Q: The target is a 3-hydroxyacyl-CoA dehydrogenase family protein from Methylobacterium: MVAAMADLVRGLGQVPIVLKRFIPGYVANRIQQAISAEVFRLLGEGVAAPRDIDDAIIHGLSLRIPILGHLAKADFTGLELTQRALANGSYAPPPPRTRSETLDALCAEGRIGVMAGKGYFDWGGRPPEELFRERDRKLLALKAAMAGIGRMEGT

The starting binder is an antibody Fv: VH: EVKLVESGGGLVQPGGSLRLSCATSGFTFDYYWMAWVRQPPGKALEWLAFIGSSDNNYTTDYSASVKGRFTISRDNSQSILYLQMNTLRAEDSATYYCARQLSSKSPLGYWGQGTLVTVSA VL: QVLMTQTPLSLPVSLGDQASISCRSSQSLLHSNGINYLEWYLQKPGQSPKLLIYKASNRASGVPDRFSGSGSGTDFTLKISRVEAEDLGVYYCFQALHSPNTFGGGTKLEIK

Modelled complex:
């Protein structure tokens, strides 16, 4: 039924209602919100500086994601380990929040991001257009490299 | 090299529909806001709509002149921006431009060459 | 909707002259963060628009320093210190703060 409905919607020239199934942005945004909630807690508790948090993400998490994603990575770890860790209940997610003292302080100081030249980090007085161009160059190079490497998929 | 190319313009009768496409390359399409702007022959530019990046949950906004009739959308897998135009009127006759928007409230830094839409009985 | 009023509608000049174009908005374009979300675009004959100025006074990459933007709140000015032939065309102001975003009506810079 879902496949037949999606084909009908495509035939009408509409963005398919299966957006919830085939919209990586919706799923990815929800996962990113969970990551952000934990990052706000780490910052608020003073566990790590912004650079330390980003280093942990870049070097500790991100390398496997383009090849395996999250669930294929779990298959390599072994699902019984994940099952046991979940049963232990040792991790509690941060409570919902509508404010961050860290963000509020940064915004009050005019540290609102790349367009202002500073946010969590200082961007060295470089023009925003140059920074976006450099980011795009690096991301496009990475995308091309990953297309050549490929990903690992189960069936 | 940033490139935007509009297509899908043409002659259409009043009350008809048309879908415009904007094929993009040379940048990380998913991370940019995109906009449509039109210009009737010999007249001023008119902002029509924007659509946010993936980080902004694809939020949209429309000018009053097209709200309810036009729909902006994007296909991030193909890096294509769309404008679905329904219930077309003679006053919708214009050259239609797509443009790339750097971030929230950012300028329209890159523009396509435009595609002509003519609504005539 | 925010009305953007440009003056003059047409500005005849001689090459080498200074030119000044005004844009007035019906609502303030000054955000509480201290930024004016006012932009200037140039459309040369037969071409797509090109960004000149953003945030009221910042020149876009590759825009000559003879172009300068100024103003705050509701009143903004674009100045060209020495007009060159490549500067001819229609200039538009644009506000990016209020929904919906709006262009001014345009100012045609042309040779006397």
């Amino acid at each position: 039924m879902v496949a037949a409905m999606a084909d009908l919607v495509r035939g009408l020239g509409q963005v398919p209602i299966v957006l919830k199934r085939f919209i990586p942005g919706y799923v990815a945004n929800r996962i990113q919100q969970a990551i952000s909630a934990e990052v706000f807690r780490l910052l608020g508790e003073g566990v790590a500086a912004p650079r330390d948090i980003d280093d942990a993400i870049i070097h500790g998490l991100s390398l496997r994601i383009p090849i395996l994603g999250h669930l294929a990575k779990a298959d390599f770890t072994g699902l019984e380990l994940t099952q046991r860790a979940l049963a232990n209940g040792s991790y509690a997610p941060p409570p919902p929040r509508t404010r961050s003292e860290t963000l509020d302080a940064l915004c009050a100081e005019g540290r609102i991001g790349v367009m202002a030249g500073k946010g969590y980090f200082d961007w060295g007085g470089r023009p925003p257009e140059e920074l976006f161009r450099e980011r795009d160059r690096k991301l496009l190079a990475l995308k091309a490299a990953m297309a050549g490497i490929g990903r690992m998929e189960g069936t | 090299e940033v490139k935007l190319v509009e297509s899908g313009g043409g002659l259409v009768q009043p009350g008809g529909s048309l879908r415009l496409s904007c094929a993009t390359s040379g940048f990380t399409f998913d991370y940019y806001w995109m906009a449509w702007v039109r210009q009737p022959p010999g007249k001023a530019l008119e902002w029509l709509a924007f659509i946010g990046s993936s980080d902004n949950n694809y939020t949209t906004d429309y000018s009053a002149s097209v709200k309810g009739r036009f729909t902006i959308s994007r296909d991030n897998s193909q890096s294509i921006l769309y404008l679905q135009m329904n219930t077309l009127r003679a006053e919708d006759s214009a050259t239609y431009y797509c443009a790339r928007q750097l971030s929230s409230k950012s300028p329209l830094g890159y523009w396509g060459q435009g595609t002509l839409v003519t609504v005539s009985a | 909707q925010v009305l953007m009023t440009q003056t003059p509608l047409s500005l005849p000049v001689s090459l080498g002259d200074q030119a000044s174009i005004s844009c007035r908005s019906s609502q303030s374009l000054l955000h509480s963060n201290g930024i004016n979300y006012l932009e200037w675009y140039l459309q040369k004959p037969g071409q797509s628009p090109k960004l000149l100025i953003y945030k009221a006074s910042n020149r876009a990459s590759g825009v000559p320093d003879r172009f300068s933007g100024s103003g705050s709140g509701t009143d903004f000015t674009l100045k060209i210190s020495r007009v060159e032939a490549e500067d001819l065309g229609v200039y538009y102001c644009f506000q990016a703060l209020h929904s919906p975003n709006t262009f001014g009506g345009g100012t045609k810079l042309e040779i006397k």

Where do they meet?

A: Structures and binding changes here all come from computation, not measurement. Numbering is sequential along each chain; H: and L: mark the heavy and light chains, and target residues have no prefix.

H:T28 and H:Y32 hydrogen-bond to D136, on a helix whose F132, L139 and L140 offer hydrophobic packing. CDR-H2 reaches N29, and the light chain meets I112 and M115. Each step is compared with the baseline, the best design so far.

Q: Before I order H:S54->G/H:N56->Y, does it hurt binding?

A: Yes, predicted binding suffers badly. In CDR-H2, H:S54 has a backbone hydrogen bond to N29, while H:N56 has no stable partner. The variant cannot be placed reliably, so its contacts offer no explanation. The baseline stays.

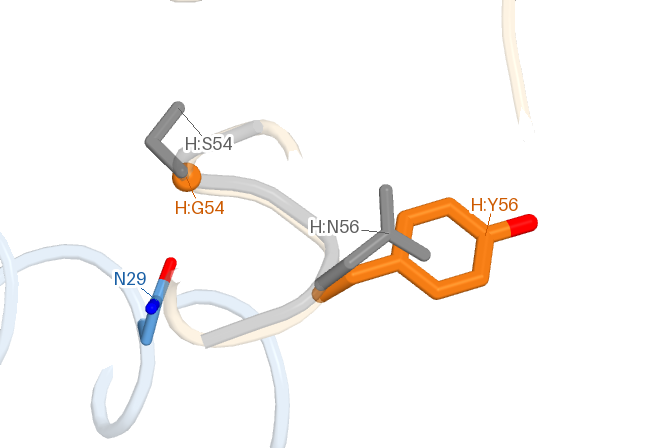
H:S54->G/H:N56->Y near N29, with old side chains gray, new ones orange and target residues blue. Each close-up shows one of several predicted models, with close polar atoms joined by dashes; the text goes by what most predictions agree on, which may be fewer bonds.

Q: What is the expected outcome of H:G26->N?

A: Likely comparable to the baseline, which stays. This CDR-H1 position loses a faint contact with L140. Elsewhere H:R100 and H:Y110 engage E129, without a net benefit.

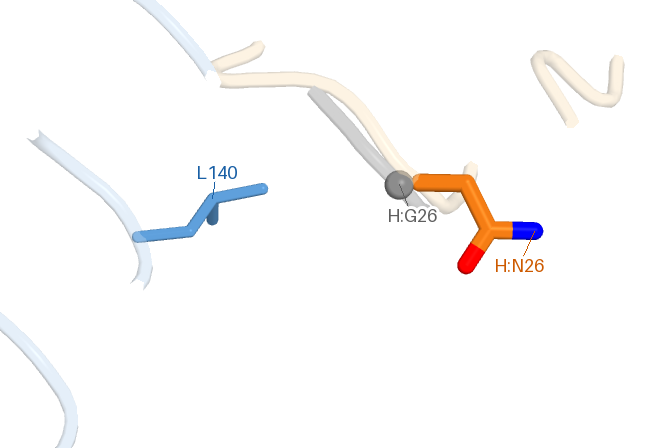
H:G26->N, shown with L140.

Q: Verdict on H:R100->K?

A: Neutral in the prediction, and not kept. Lysine preserves the charge in CDR-H3 but only grazes D136, suggesting that arginine's salt bridge to it is dispensable.

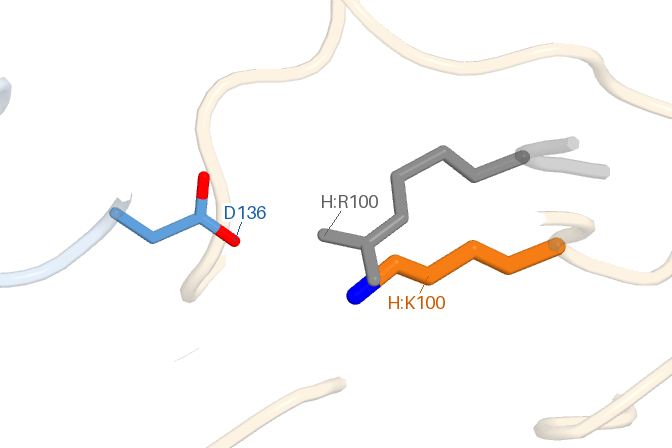
H:R100->K beside D136.

Q: After H:G109->T, how well does the antibody bind?

A: Better than before, by the prediction, so this becomes the baseline. Glycine at this CDR-H3 position has no lasting contact, and threonine just brushes E129. That explains little, though threonine might also stiffen the loop.

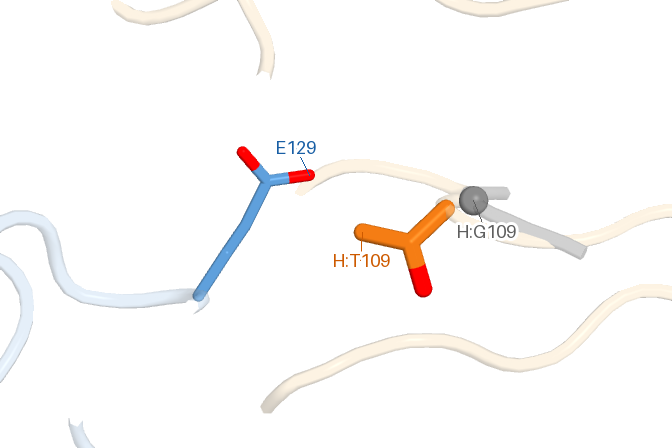
H:G109->T beside E129.

Q: Does H:S103->M/L:S61->D reduce affinity?

A: No, predicted affinity increases, and both are kept. In CDR-H3, serine hardly reaches M115, whereas the longer, hydrophobic methionine rests against M115 and F132. In CDR-L2, aspartate retains the backbone hydrogen bond to E129 and adds a salt bridge to R133, although it presses near E129's like charge. Either replacement could supply the gain.

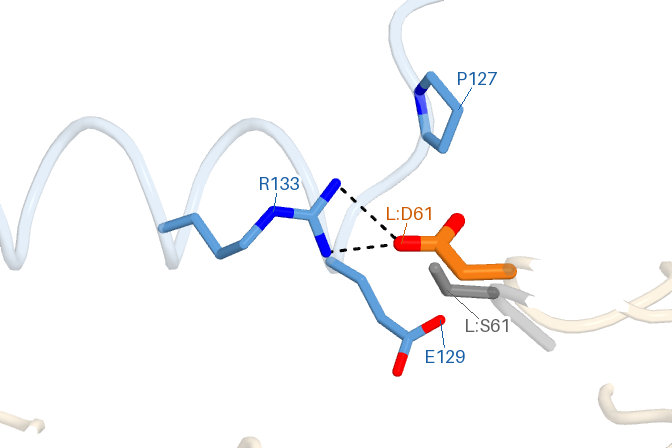
L:S61->D with P127, E129 and R133.

Q: Is binding increased, decreased or unchanged by H:D30->E?

A: Increased, as modelled, giving a new baseline. Aspartate in CDR-H1 only skims K143; glutamate, one carbon longer, forms a salt bridge, so reach probably matters. H:N57 also gains a hydrogen bond to N29.

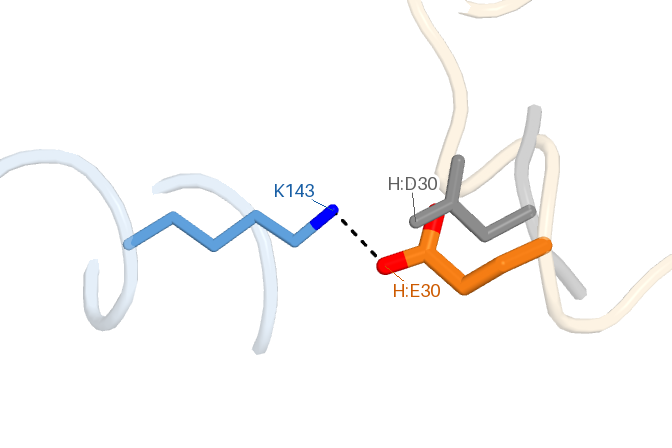
H:D30->E beside K143.

Q: Before H:G26->Y/H:M103->F goes on the order sheet, does it hurt binding?

A: Yes, computed binding suffers, and the pair is dropped. Tyrosine grazes L140 as glycine does, and phenylalanine keeps methionine's partners, M115 and F132. However, H:N57 loses its bond to N29, H:S106 its packing on M115, and H:T109 its packing on E129. The rings may displace their neighbours.

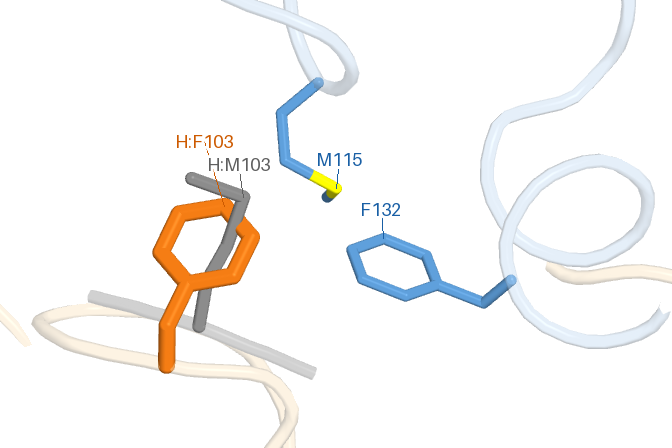
H:M103->F with M115 and F132.

Q: What should I expect from H:L102->N/L:D61->E?

A: Predicted binding is comparable, so the baseline stands. In CDR-H3, asparagine trades leucine's M115 packing for a hydrogen bond to E129, retaining F132. Glutamate keeps the R133 salt bridge but loses the backbone bond to E129. Gains and losses may cancel.

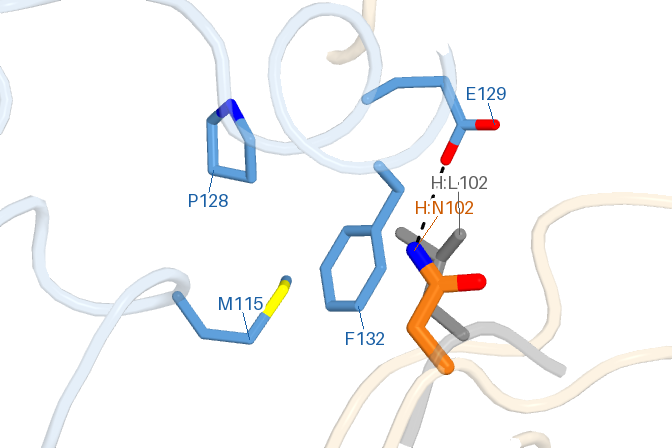
H:L102->N with M115, P128, E129 and F132.

Q: Your verdict on H:G26->A/H:F27->I?

A: Strongly detrimental in the prediction, and discarded. Alanine loses glycine's faint L140 contact, while isoleucine packs against L140, which phenylalanine only brushes. The H:E30 salt bridge to K143 and the L:D61 bond to E129 disappear, perhaps because a reshaped CDR-H1 shifts the antibody.

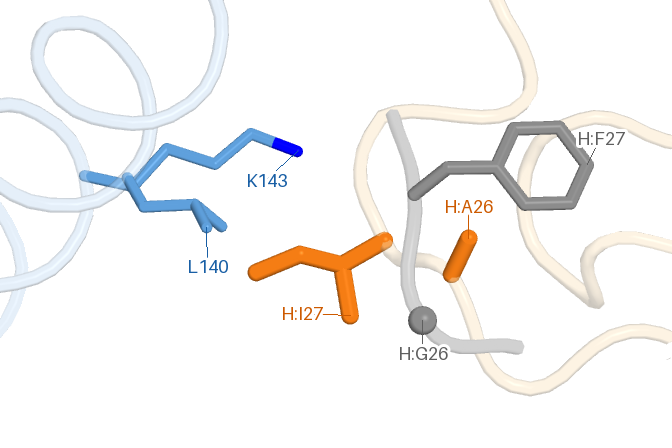
H:G26->A/H:F27->I with L140 and K143, the old binder overlaid on the new pose.

Q: How well does it bind after H:E30->R?

A: Less well, the prediction says, so glutamate stays. Arginine loses the K143 salt bridge and finds no steady partner. With the aspartate comparison, this suggests that the target's lysine calls for both negative charge and length.

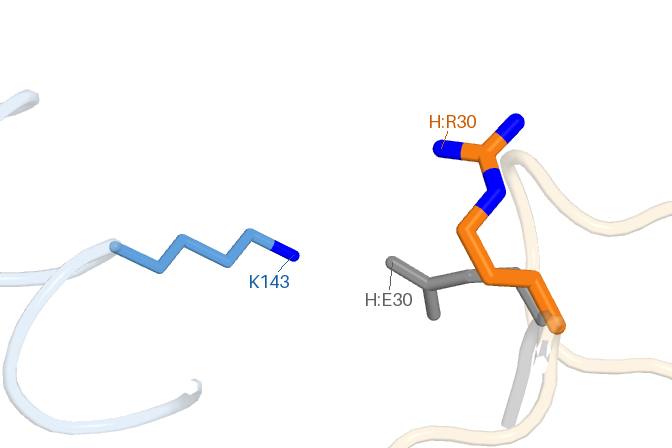
H:E30->R, shown with K143.

Q: Does H:S54->T/L:Y54->A lower affinity?

A: Yes, modelled affinity decreases, and neither is kept. Threonine preserves the backbone bond to N29, but alanine removes a framework tyrosine's packing against M115. H:T109 and L:D61 also lose contacts with E129. The missing ring is a plausible cause, though this step does not isolate it.

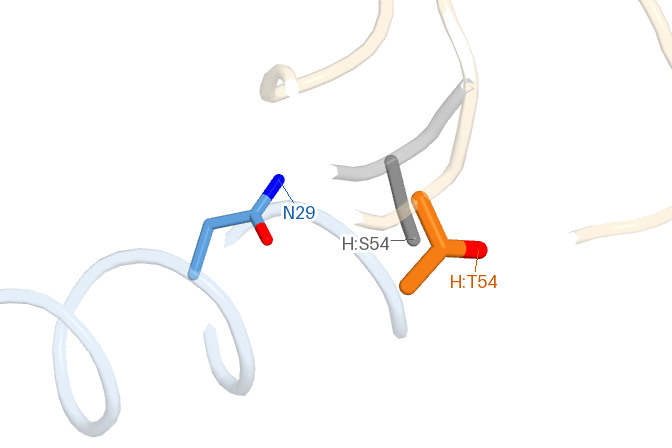
H:S54->T beside N29.

Q: How would you classify the effect of H:Y31->K/H:L102->F?

A: Predicted binding is decreased, and the baseline holds. In CDR-H1, tyrosine's packing on L139 gives way to lysine lying against R135, possibly an unfavourable meeting of positive charges. Phenylalanine keeps leucine's M115 and F132 contacts and adds E129, where H:T109 loses its packing. Either replacement could be responsible.

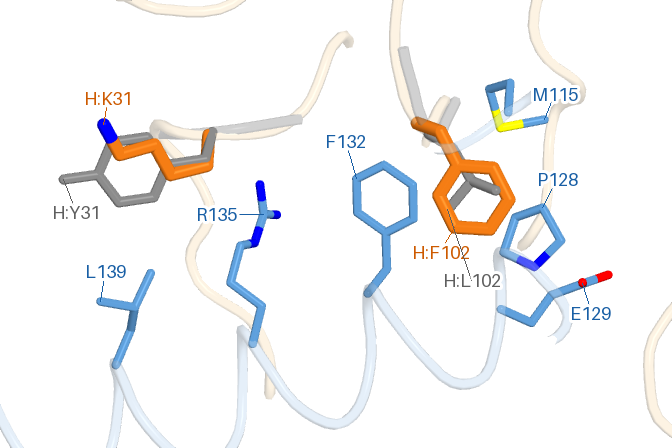
H:Y31->K/H:L102->F with M115, P128, E129, F132, R135 and L139.

Q: Before I order H:N57->Y/L:Y54->K, would it hurt binding?

A: Yes, expected binding suffers greatly, and both are dropped. In the baseline, H:N57 of CDR-H2 hydrogen-bonds to N29 and L:Y54 lies against M115. Disturbing both may be costly, but the variant has no dependable pose to confirm that.

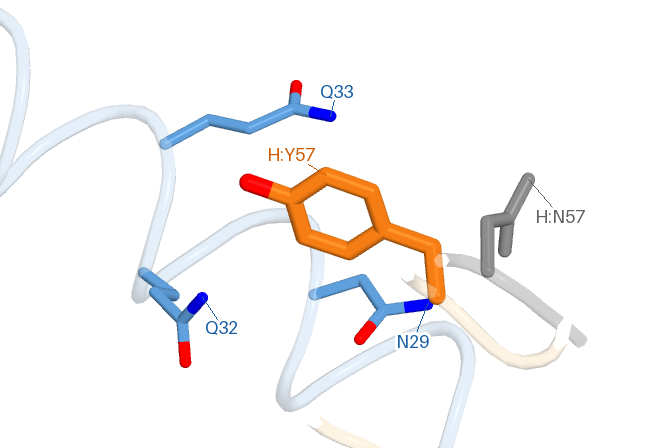
H:N57->Y with N29, Q32 and Q33.

Q: What is the expected result of H:S54->F/H:Y58->D?

A: Likely improved, and both enter the baseline. Phenylalanine keeps serine's backbone bond to N29 and adds packing on G25 and A28, small helix residues that plausibly leave room for a ring. Neither residue at H:58, also in CDR-H2, makes steady contact, and L:D61 loses its bond to E129. The new packing may explain the gain, but is not tested alone.

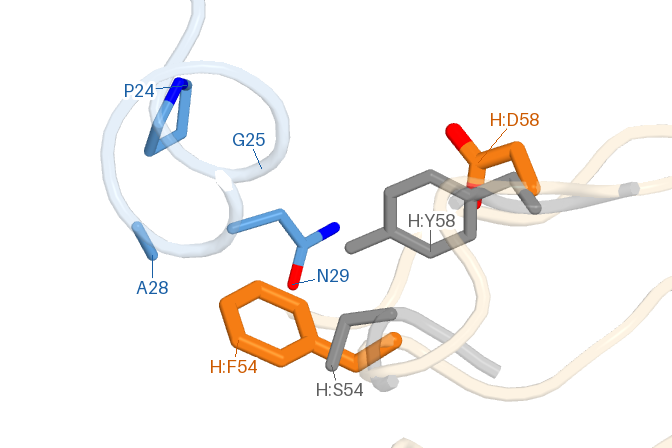
H:S54->F/H:Y58->D with P24, G25, A28 and N29.

Q: Verdict on H:F54->G/H:D55->S?

A: Detrimental, as computed, and not kept. Glycine gives up the G25 and A28 packing and the N29 bond. Next door, serine lightly touches N29, as aspartate does, and also Q32. H:N57 loses its hold on N29 too, suggesting a looser CDR-H2.

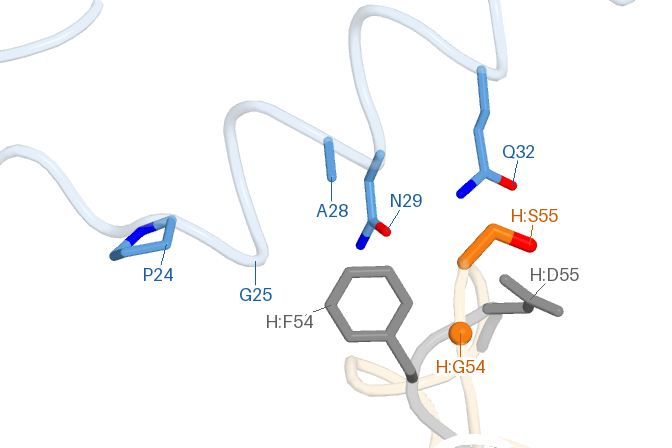
H:F54->G/H:D55->S with P24, G25, A28, N29 and Q32.

Q: After H:F27->M/H:M103->R, how well does it bind?

A: It is predicted to bind less well, so the baseline stays. Methionine skims D136 and L140 just as phenylalanine does. Arginine keeps F132 but loses M115, and H:S106, H:T109 and L:N33 lose packing as well. A charge may suit this hydrophobic patch poorly, though the two effects cannot be separated.

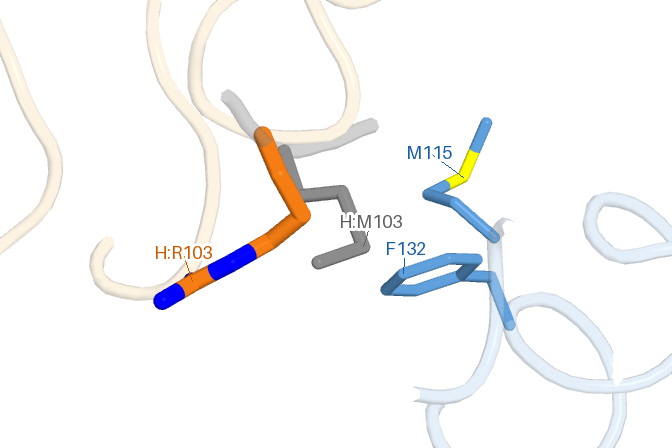
H:M103->R with M115 and F132.

Q: Which design comes out best?

A: The one carrying H:D30->E/H:S54->F/H:Y58->D/H:S103->M/H:G109->T/L:S61->D, with a confidently modelled interface and far better predicted binding than the start: VH: EVKLVESGGGLVQPGGSLRLSCATSGFTFEYYWMAWVRQPPGKALEWLAFIGSFDNNDTTDYSASVKGRFTISRDNSQSILYLQMNTLRAEDSATYYCARQLMSKSPLTYWGQGTLVTVSA VL: QVLMTQTPLSLPVSLGDQASISCRSSQSLLHSNGINYLEWYLQKPGQSPKLLIYKASNRADGVPDRFSGSGSGTDFTLKISRVEAEDLGVYYCFQALHSPNTFGGGTKLEIK

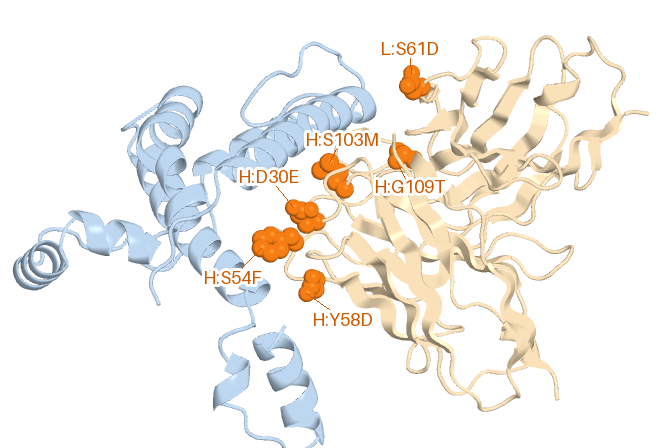
The final complex, target pale blue and binder pale orange, with side chains that differ from the start as orange spheres.

Q: What does this target want from a binder?

A: The predictions favor acids facing its basic residues: glutamate at H:30 for K143, and aspartate or glutamate at L:61 for R133. They favor hydrophobic packing from H:M103 on M115 and F132 and from H:F54 on G25 and A28, plus threonine at H:109 beside E129. Of these, only H:E30 and H:T109 are supported by single replacements.

The favored design also keeps H:T28 and H:Y32 bonded to D136, H:N57 bonded to N29, H:Y31 against L139, H:L102 against F132, and L:Y54, now against P128.

The predictions argue against arginine at H:30. From paired replacements, and so less certainly, they also discourage glycine at H:54, arginine or phenylalanine at H:103, and giving up the rings of H:F27, H:Y31 or L:Y54.